# Shaping a nanobody against ribosomal protein bS6

The target is small ribosomal subunit protein bS6 from an unclassified Spirochaetota bacterium.

Target sequence: MRAYEAVLIFRPEGDLLAGGREFVKTLFSGGGCKVLKEEDMGDRLLAYAVKKSKRGFYVFYELEAEPESIHAMDKALKLRNEILKYLFIRKEE

Starting nanobody, numbered sequentially along the chain: QVQLQESGGGLVQPGGSLRLSCAASGTDVEERIMGWYRQAPGKERELVASIISPTRMKYAESVEGRFTISRDNVKNTLYLQMNSLKPEDTAMYYCRDLVNLSWGQGTQVTVSS

Here is the predicted structure of the unmutated complex.
Amino acid sequence: MRAYEAVLIFRPEGDLLAGGREFVKTLFSGGGCKVLKEEDMGDRLLAYAVKKSKRGFYVFYELEAEPESIHAMDKALKLRNEILKYLFIRKEE
Amino acid sequence: QVQLQESGGGLVQPGGSLRLSCAASGTDVEERIMGWYRQAPGKERELVASIISPTRMKYAESVEGRFTISRDNVKNTLYLQMNSLKPEDTAMYYCRDLVNLSWGQGTQVTVSS
């Protein structure tokens, strides 16, 4: 298990935000990811449009996971339109 | 459209074994994070096992060492081998594509004397 920080940016529109959050909850739970912290950072204006959205809903996470689980989650996140952007940063030992 | 069809449930005595199958279409079990959930009467659905990658699986503590999740990529089918079954394992068992969030219809497993 390694420590990670993650920022996920969701589409901010009601049903899309709810669907995106449910997806991420399911993915982290079934993907072998232990969520240590989850902090809603809110709806924000983006520096440029992403997937035709000028705004995104930001959520910050602290996670513990195996690197292979992060790779599998990265692959899965790319398939969902509800996710505008995401970044995983491995914390130093 | 993702379709998931569970089978292999039934009535079995304590200590027995069953193998559940989940035939998938509209999704590729090799490419997805797949899982088995179960729901006992009066309880919420709970994750039993997931297959995250060819080498990484997750199990609920209550089934670890007794259950094995696997897949056959040629048949596009997910499996749950259930050994040393206990009455507490009695539930409706569901297959799920955790990327698409799709559910199967469920297959009943009943463990009783």

All structures and outcomes here are computed predictions, and none has been checked by experiment.

## CDR2 and its surroundings

Problem: The R56L mutant is predicted to bind better than the starting design, our first baseline. Agree or disagree?

Solution: Agree, and it becomes the baseline. Binder R56 rests against target E66 and hydrogen-bonds to target S69. Leucine gives up that bond but packs against E66, E68 and S69, while binder S53 and T55 gain hydrogen bonds to target E68. The shorter side chain may let CDR2 settle more closely, which seems to outweigh having a positive charge near these glutamates.

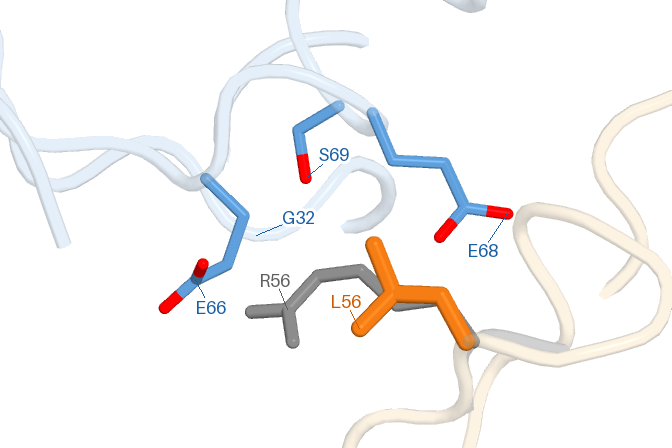
R56L near target E66, E68 and S69, with the old side chain gray, the new one orange and target residues blue. Each close-up shows one of several predicted models, with close polar atoms joined by dashes; the text follows the consensus of the predictions, so the two can differ.

Problem: Could I52Y boost the binder's predicted affinity?

Solution: No, predicted binding falls sharply, and the baseline stays. Binder I52 lies against target G31, whereas the tyrosine mutant has no reliable modelled placement. Glycine lets a partner come right up to the backbone, and such a close fit probably leaves no room for an aromatic ring.

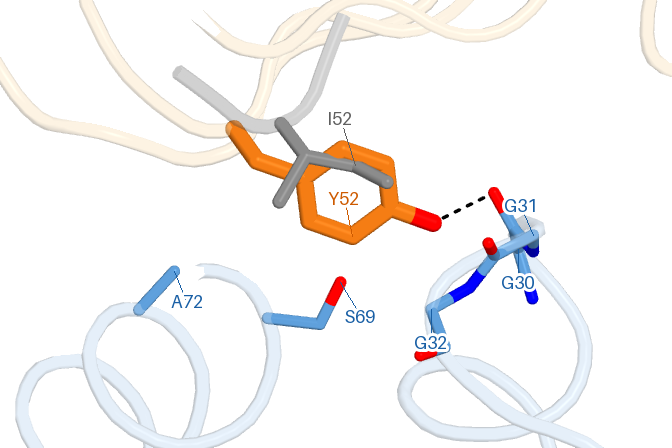
I52Y with target G30, G31, G32, S69 and A72.

Problem: Would L56Y/V99L hurt the binder's modelled grip?

Solution: Yes, badly, so neither replacement is kept. Binder Y56 still touches target E66 and E68 but loses S69. In CDR3, L99 keeps valine's contact with target A76 and its backbone hydrogen bond to R80, but trades L79 for F23. Either larger side chain could disturb the fit, and this pair cannot tell us which.

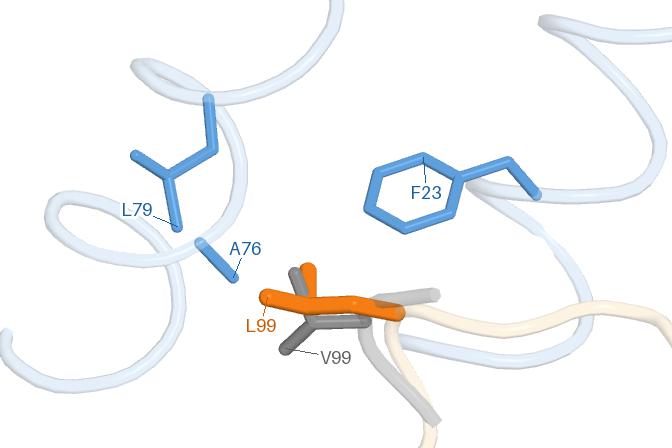
V99L with target F23, A76 and L79.

## CDR3 and the target helix around T26

Problem: R32S/L101M is expected to bind better than the baseline. Agree or disagree?

Solution: Agree, and both replacements carry forward. Binder M101 keeps leucine's packing on target F23 and T26 and also reaches E22, as suits a long, flexible side chain. Binder R32 only grazes target L79, and serine makes no lasting contact. The gain comes even though binder I33 leaves target A72 and binder V99 leaves target L79. Methionine's reach is a plausible cause, but removing the arginine may also help.

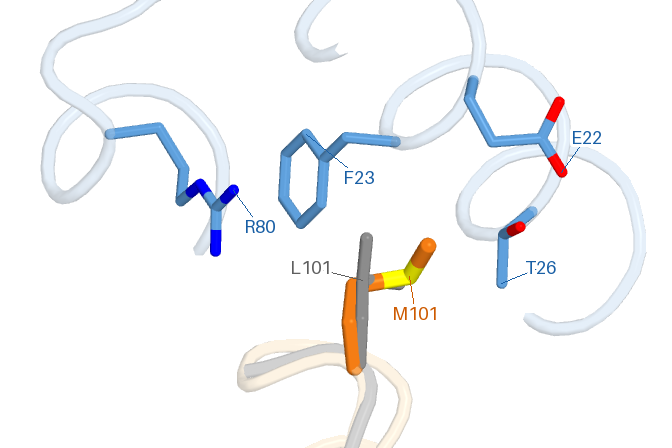
L101M with target E22, F23, T26 and R80.

Problem: Could L98I raise the predicted affinity?

Solution: No, predicted binding stays about level, and the baseline is unchanged. Binder L98 packs on target T26 and G30, and isoleucine adds L27. This stretch of helix appears to accept either hydrophobic shape, and an extra contact need not bring a gain.

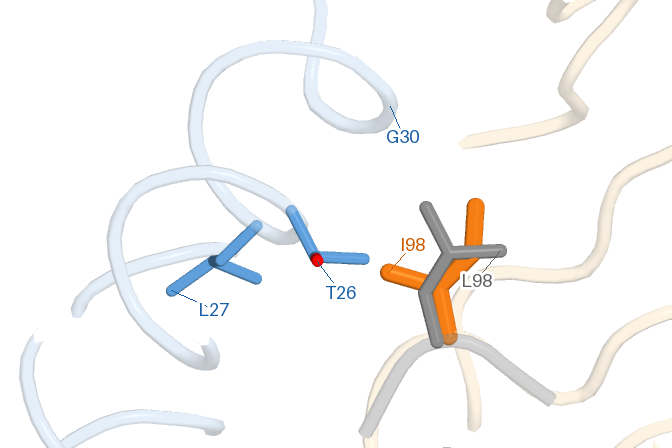
L98I with target T26, L27 and G30.

## CDR2 beside target G31 and E68

Problem: Would S53L weaken the modelled grip?

Solution: Yes, severely, and it is discarded. Binder S53 both packs against and hydrogen-bonds to target E68. Leucine still touches E68 but has no hydroxyl to offer, and the bond from binder T55 disappears too. A bulky, greasy group probably crowds the carboxylate while depriving it of polar partners.

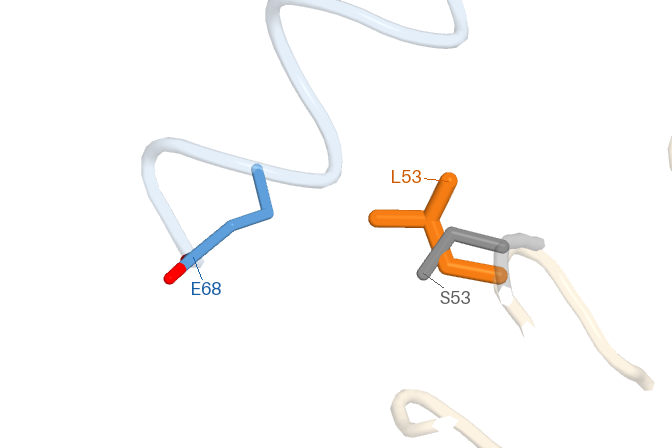
S53L with target E68.

Problem: I52A/L98R is a better predicted binder than the baseline. Agree or disagree?

Solution: Disagree; it is predicted to be far worse and is dropped. Binder I52 and L98 normally cover target G31, G30 and T26, but this mutant cannot be placed with confidence. Alanine may leave a gap, and arginine may push a long, charged group against an uncharged patch. Either could account for the loss.

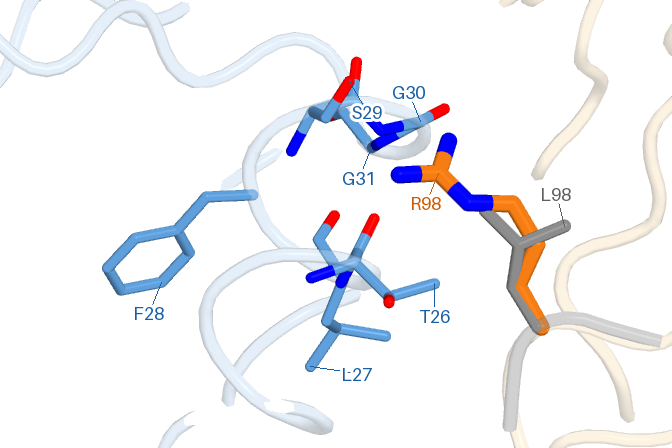
L98R laid onto the baseline's pose, with target T26, L27, F28, S29, G30 and G31.

Problem: Could E30D/I52V/S53P/T55D strengthen predicted binding?

Solution: No, it comes out about even, so the baseline stands. Binder position 30 has no stable contact either way. V52 only brushes target G31 and its surroundings, and P53 and D55 give up the hydrogen bonds to target E68. Also lost are the binder E31 salt bridge to target K75, the binder L56 contact with target S69, and the binder K58 bond to the target S29 backbone.

In exchange, binder I33 packs on target G30 and A72, and binder K58 on target G32, which may compensate. The E68 bonds are evidently dispensable in this setting, suggesting that leucine's bulk is part of the trouble at binder position 53.

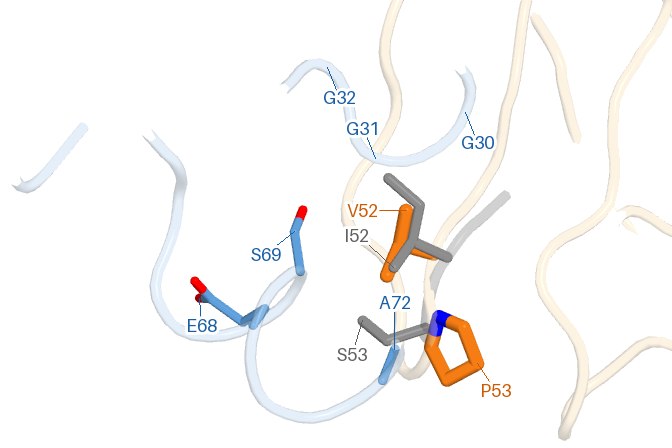
I52V and S53P with target G30, G31, G32, E68, S69 and A72.

## CDR1 and neighboring loops

Problem: Would E31D/P54A loosen the modelled grip?

Solution: No, it should hold roughly steady, and the baseline remains. Binder E31 forms a salt bridge with target K75, which the shorter aspartate scarcely reaches. Neither proline nor alanine at binder position 54 holds a target contact. The bridge seems to contribute little, as is common when water competes for the charges.

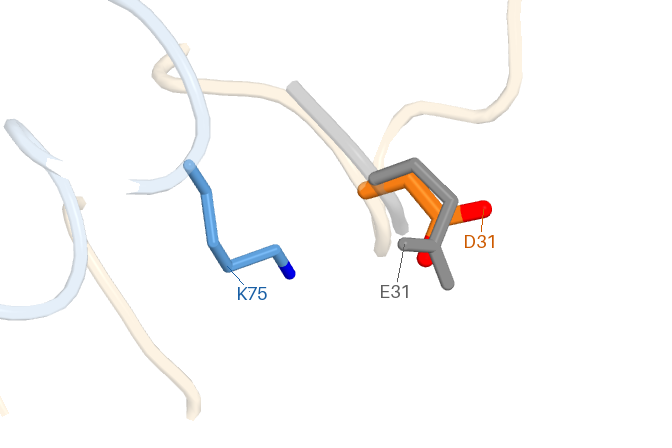
E31D with target K75.

Problem: S32N/L98I is predicted to outdo the baseline. Agree or disagree?

Solution: Disagree; the two are about equal, and the pair is not adopted. Binder N32, like serine, has no steady partner, and I98 again adds target L27. Binder I33 regains target A72 and binder K58 meets target G32, yet these additions bring no clear benefit.

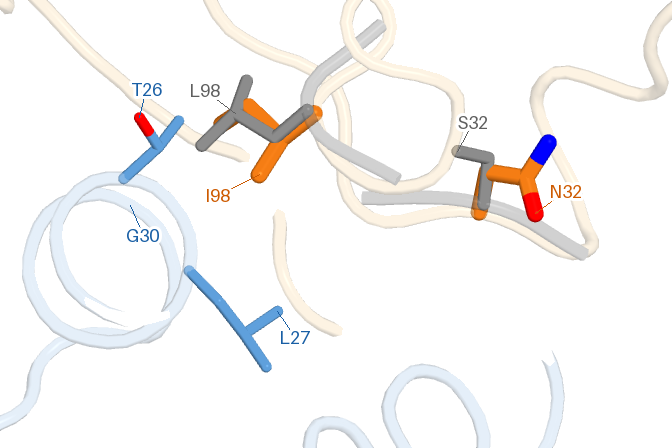
L98I and S32N with target T26, L27 and G30.

Problem: Could E30K improve the computed affinity?

Solution: No, it is essentially unchanged, as is the baseline. Neither glutamate nor lysine at binder position 30 keeps contact with the target, which probably explains why even a charge reversal matters so little.

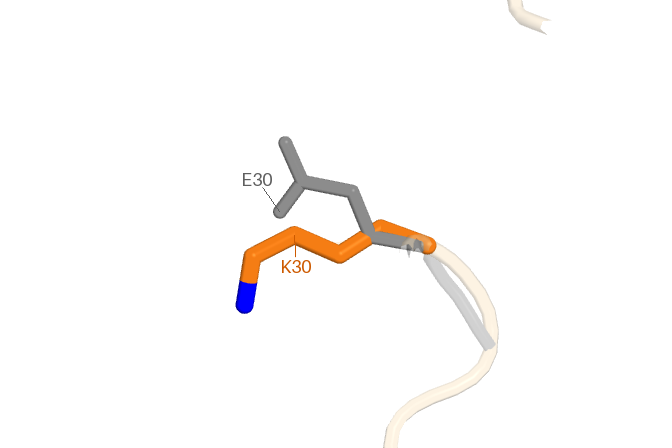
E30K, with no target residue close enough to be drawn.

Problem: Would E31D/L98I hurt predicted binding?

Solution: No, it stays about the same, and the baseline is retained. Binder D31 loses touch with target K75, while binder I98 adds target L27 and binder I33 returns to target A72. The added packing may offset the missing salt bridge, or both changes may simply be minor.

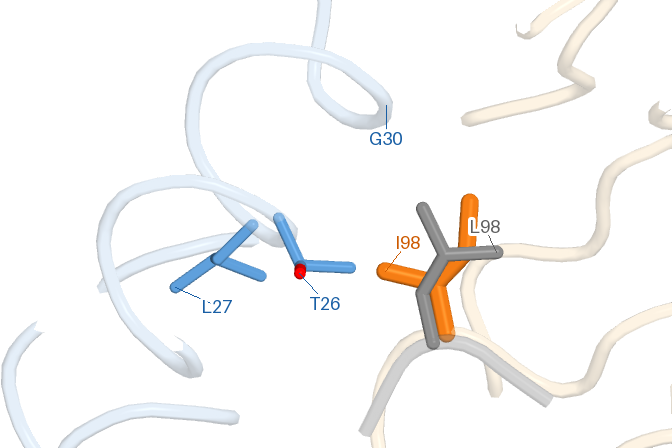
L98I with target T26, L27 and G30.

Problem: D28I/L98I is a stronger modelled binder than the baseline. Agree or disagree?

Solution: Disagree; it is roughly a tie, so nothing carries forward. Binder position 28 finds no lasting partner as aspartate or isoleucine, and I98 covers target T26, L27 and G30. The salt bridge between binder E31 and target K75 lapses, again without evident cost.

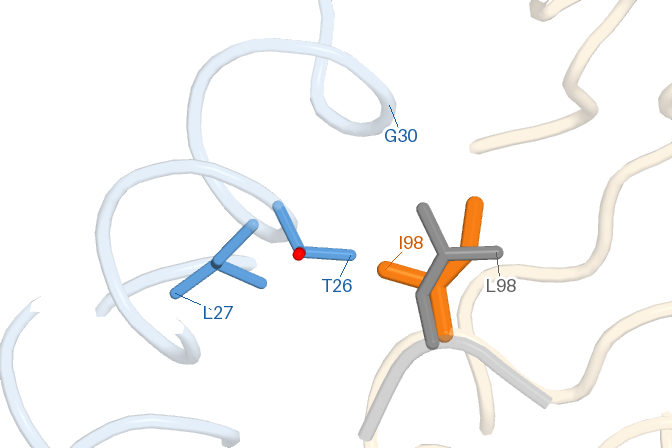
L98I with target T26, L27 and G30.

## Across the three loops

Problem: Could T55S/L56I boost the predicted affinity?

Solution: No, predicted binding drops, and the baseline stays. Binder S55 keeps a hydroxyl but loses threonine's hydrogen bond to target E68. Binder I56 touches target E66 and E68 but misses S69. These conservative replacements may shift how CDR2 sits. The earlier mutant containing T55D loses the same contacts without harm, though it gains packing elsewhere that this one lacks.

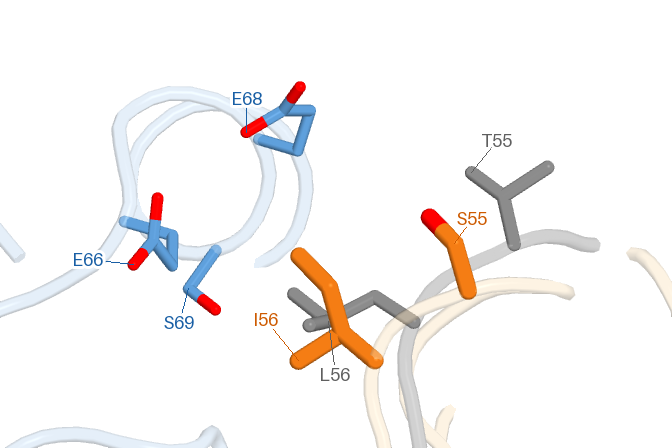
L56I and T55S with target E66, E68 and S69.

Problem: Would V29I/E30K/S32N/L98I weaken the modelled grip?

Solution: No, it is predicted to improve it, and this mutant becomes the baseline. Binder positions 29, 30 and 32 have no steady target contact before or after. Binder I98 packs on target T26 and L27, giving up leucine's contact with G30. Binder I33 regains target A72, while binder K58 loses its bond to the target S29 backbone.

These contacts do not explain the gain. E30K and S32N/L98I are each neutral separately, so V29I may help by shaping CDR1, but it is never tested alone and the combination could be what matters.

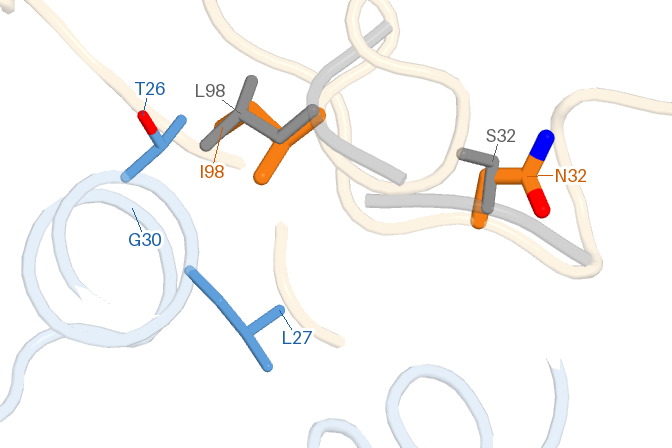
L98I and S32N with target T26, L27 and G30.

Problem: I52Q/L56Y/R96S/I98Q is expected to bind better than the baseline. Agree or disagree?

Solution: Disagree; it is predicted to be much worse and is set aside. No dependable complex emerges. In the baseline, binder I52 packs on target G31 and S69, L56 on E66, E68 and S69, and I98 on T26 and L27, while R96 just skims T26. Two polar glutamines and a bulky tyrosine plausibly spoil these hydrophobic contacts, though no single replacement can be blamed.

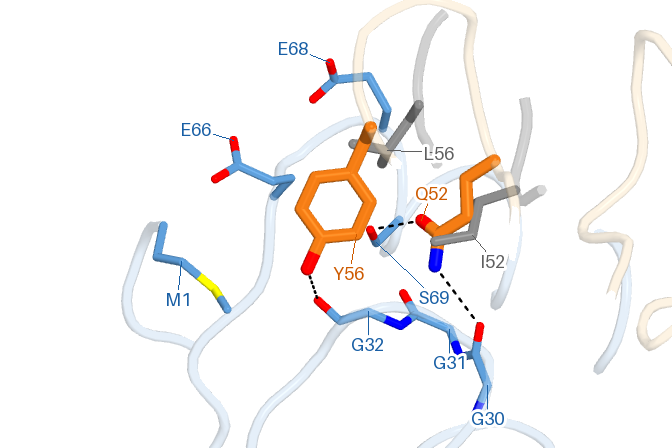
I52Q and L56Y with target M1, G30, G31, G32, E66, E68 and S69.

Problem: Could S50A/I52P/S53K/V99I tighten predicted binding?

Solution: No, it falls steeply, and the baseline stands. The mutant's position on the target is uncertain, so we can only reason from the old contacts. Alanine removes the hydroxyl with which binder S50 bonds to the target G30 backbone. Proline may distort CDR2 over target G31, lysine may be too long beside target E68 despite its favorable charge, and isoleucine adds bulk against target A76.

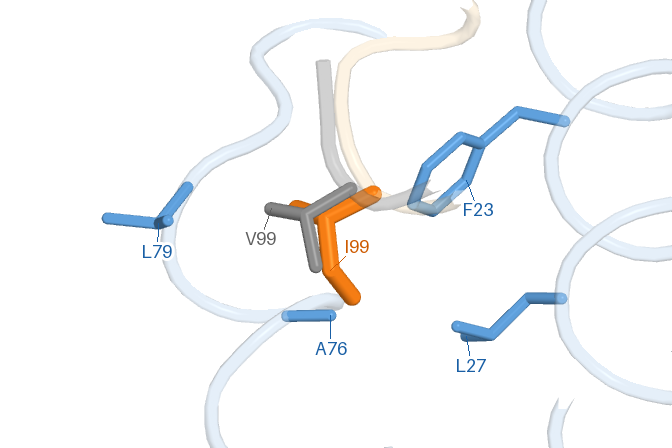
V99I laid onto the baseline's pose, with target F23, L27, A76 and L79.

Problem: Would D28I/P54A/I98V/N100D hurt the modelled grip?

Solution: Yes, it is predicted to weaken it, and the mutant is not kept. Binder positions 28 and 54 still lack stable contacts, V98 retains target T26 and L27, and D100, like asparagine, only grazes target R80. Binder I33 even gains target G30, and binder K58 forms a salt bridge with target E66. Valine may fill its site less fully, but the contacts leave the decline unexplained.

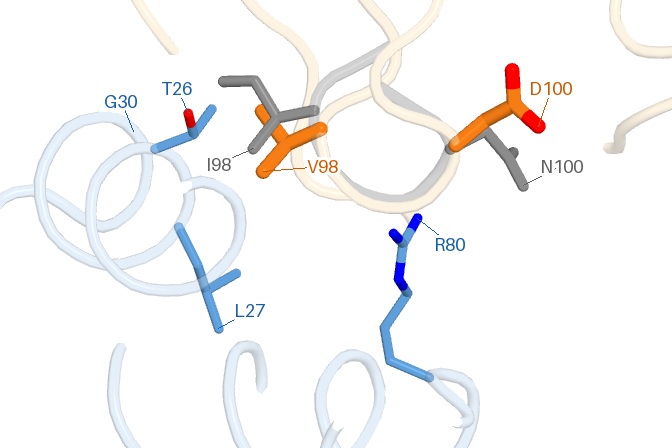
I98V and N100D with target T26, L27, G30 and R80.

## What bS6 wants from a binder

The best design differs from the start by V29I/E30K/R32N/R56L/L98I/L101M. It is predicted to bind far better than the start, with a confidently modelled interface.

Final sequence: QVQLQESGGGLVQPGGSLRLSCAASGTDIKENIMGWYRQAPGKERELVASIISPTLMKYAESVEGRFTISRDNVKNTLYLQMNSLKPEDTAMYYCRDIVNMSWGQGTQVTVSS

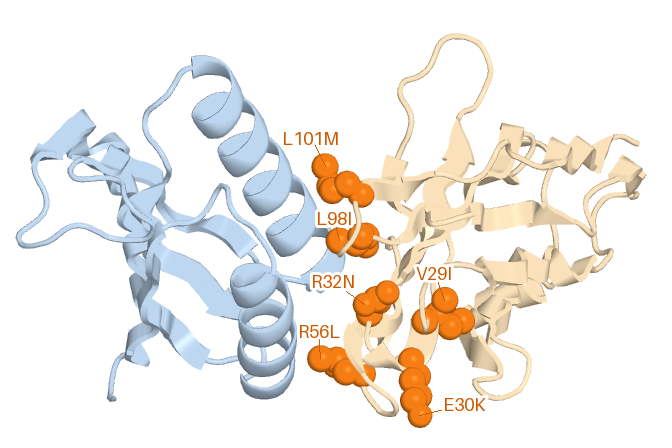
The final complex, with the target pale blue, the binder pale orange and side chains that differ from the start as orange spheres.

The predictions favor close packing by moderately sized hydrophobic side chains. In the binder's CDR3, that means leucine or isoleucine at 98 against target T26, valine at 99 against target A76, and methionine at 101 across target E22, F23 and T26. In CDR2, they favor isoleucine at 52 over target G31, with valine tolerated in one combination, and leucine at 56 against target E66, E68 and S69.

Small hydroxyl side chains complete the modelled fit: binder S50 bonds to the target G30 backbone, and binder S53 and T55 to target E68. CDR1 is more forgiving. Its I33 rests on target A72, its salt bridge to target K75 appears optional, and its position 30 accepts either charge.

The clearest things to avoid are tyrosine at binder position 52 and leucine at 53. Tyrosine at 56, arginine or glutamine at 98, and larger residues at 99 are also suspect, though they appear only alongside other replacements. On this target, the predictions favor side chains of the right size and shape over simply adding contacts.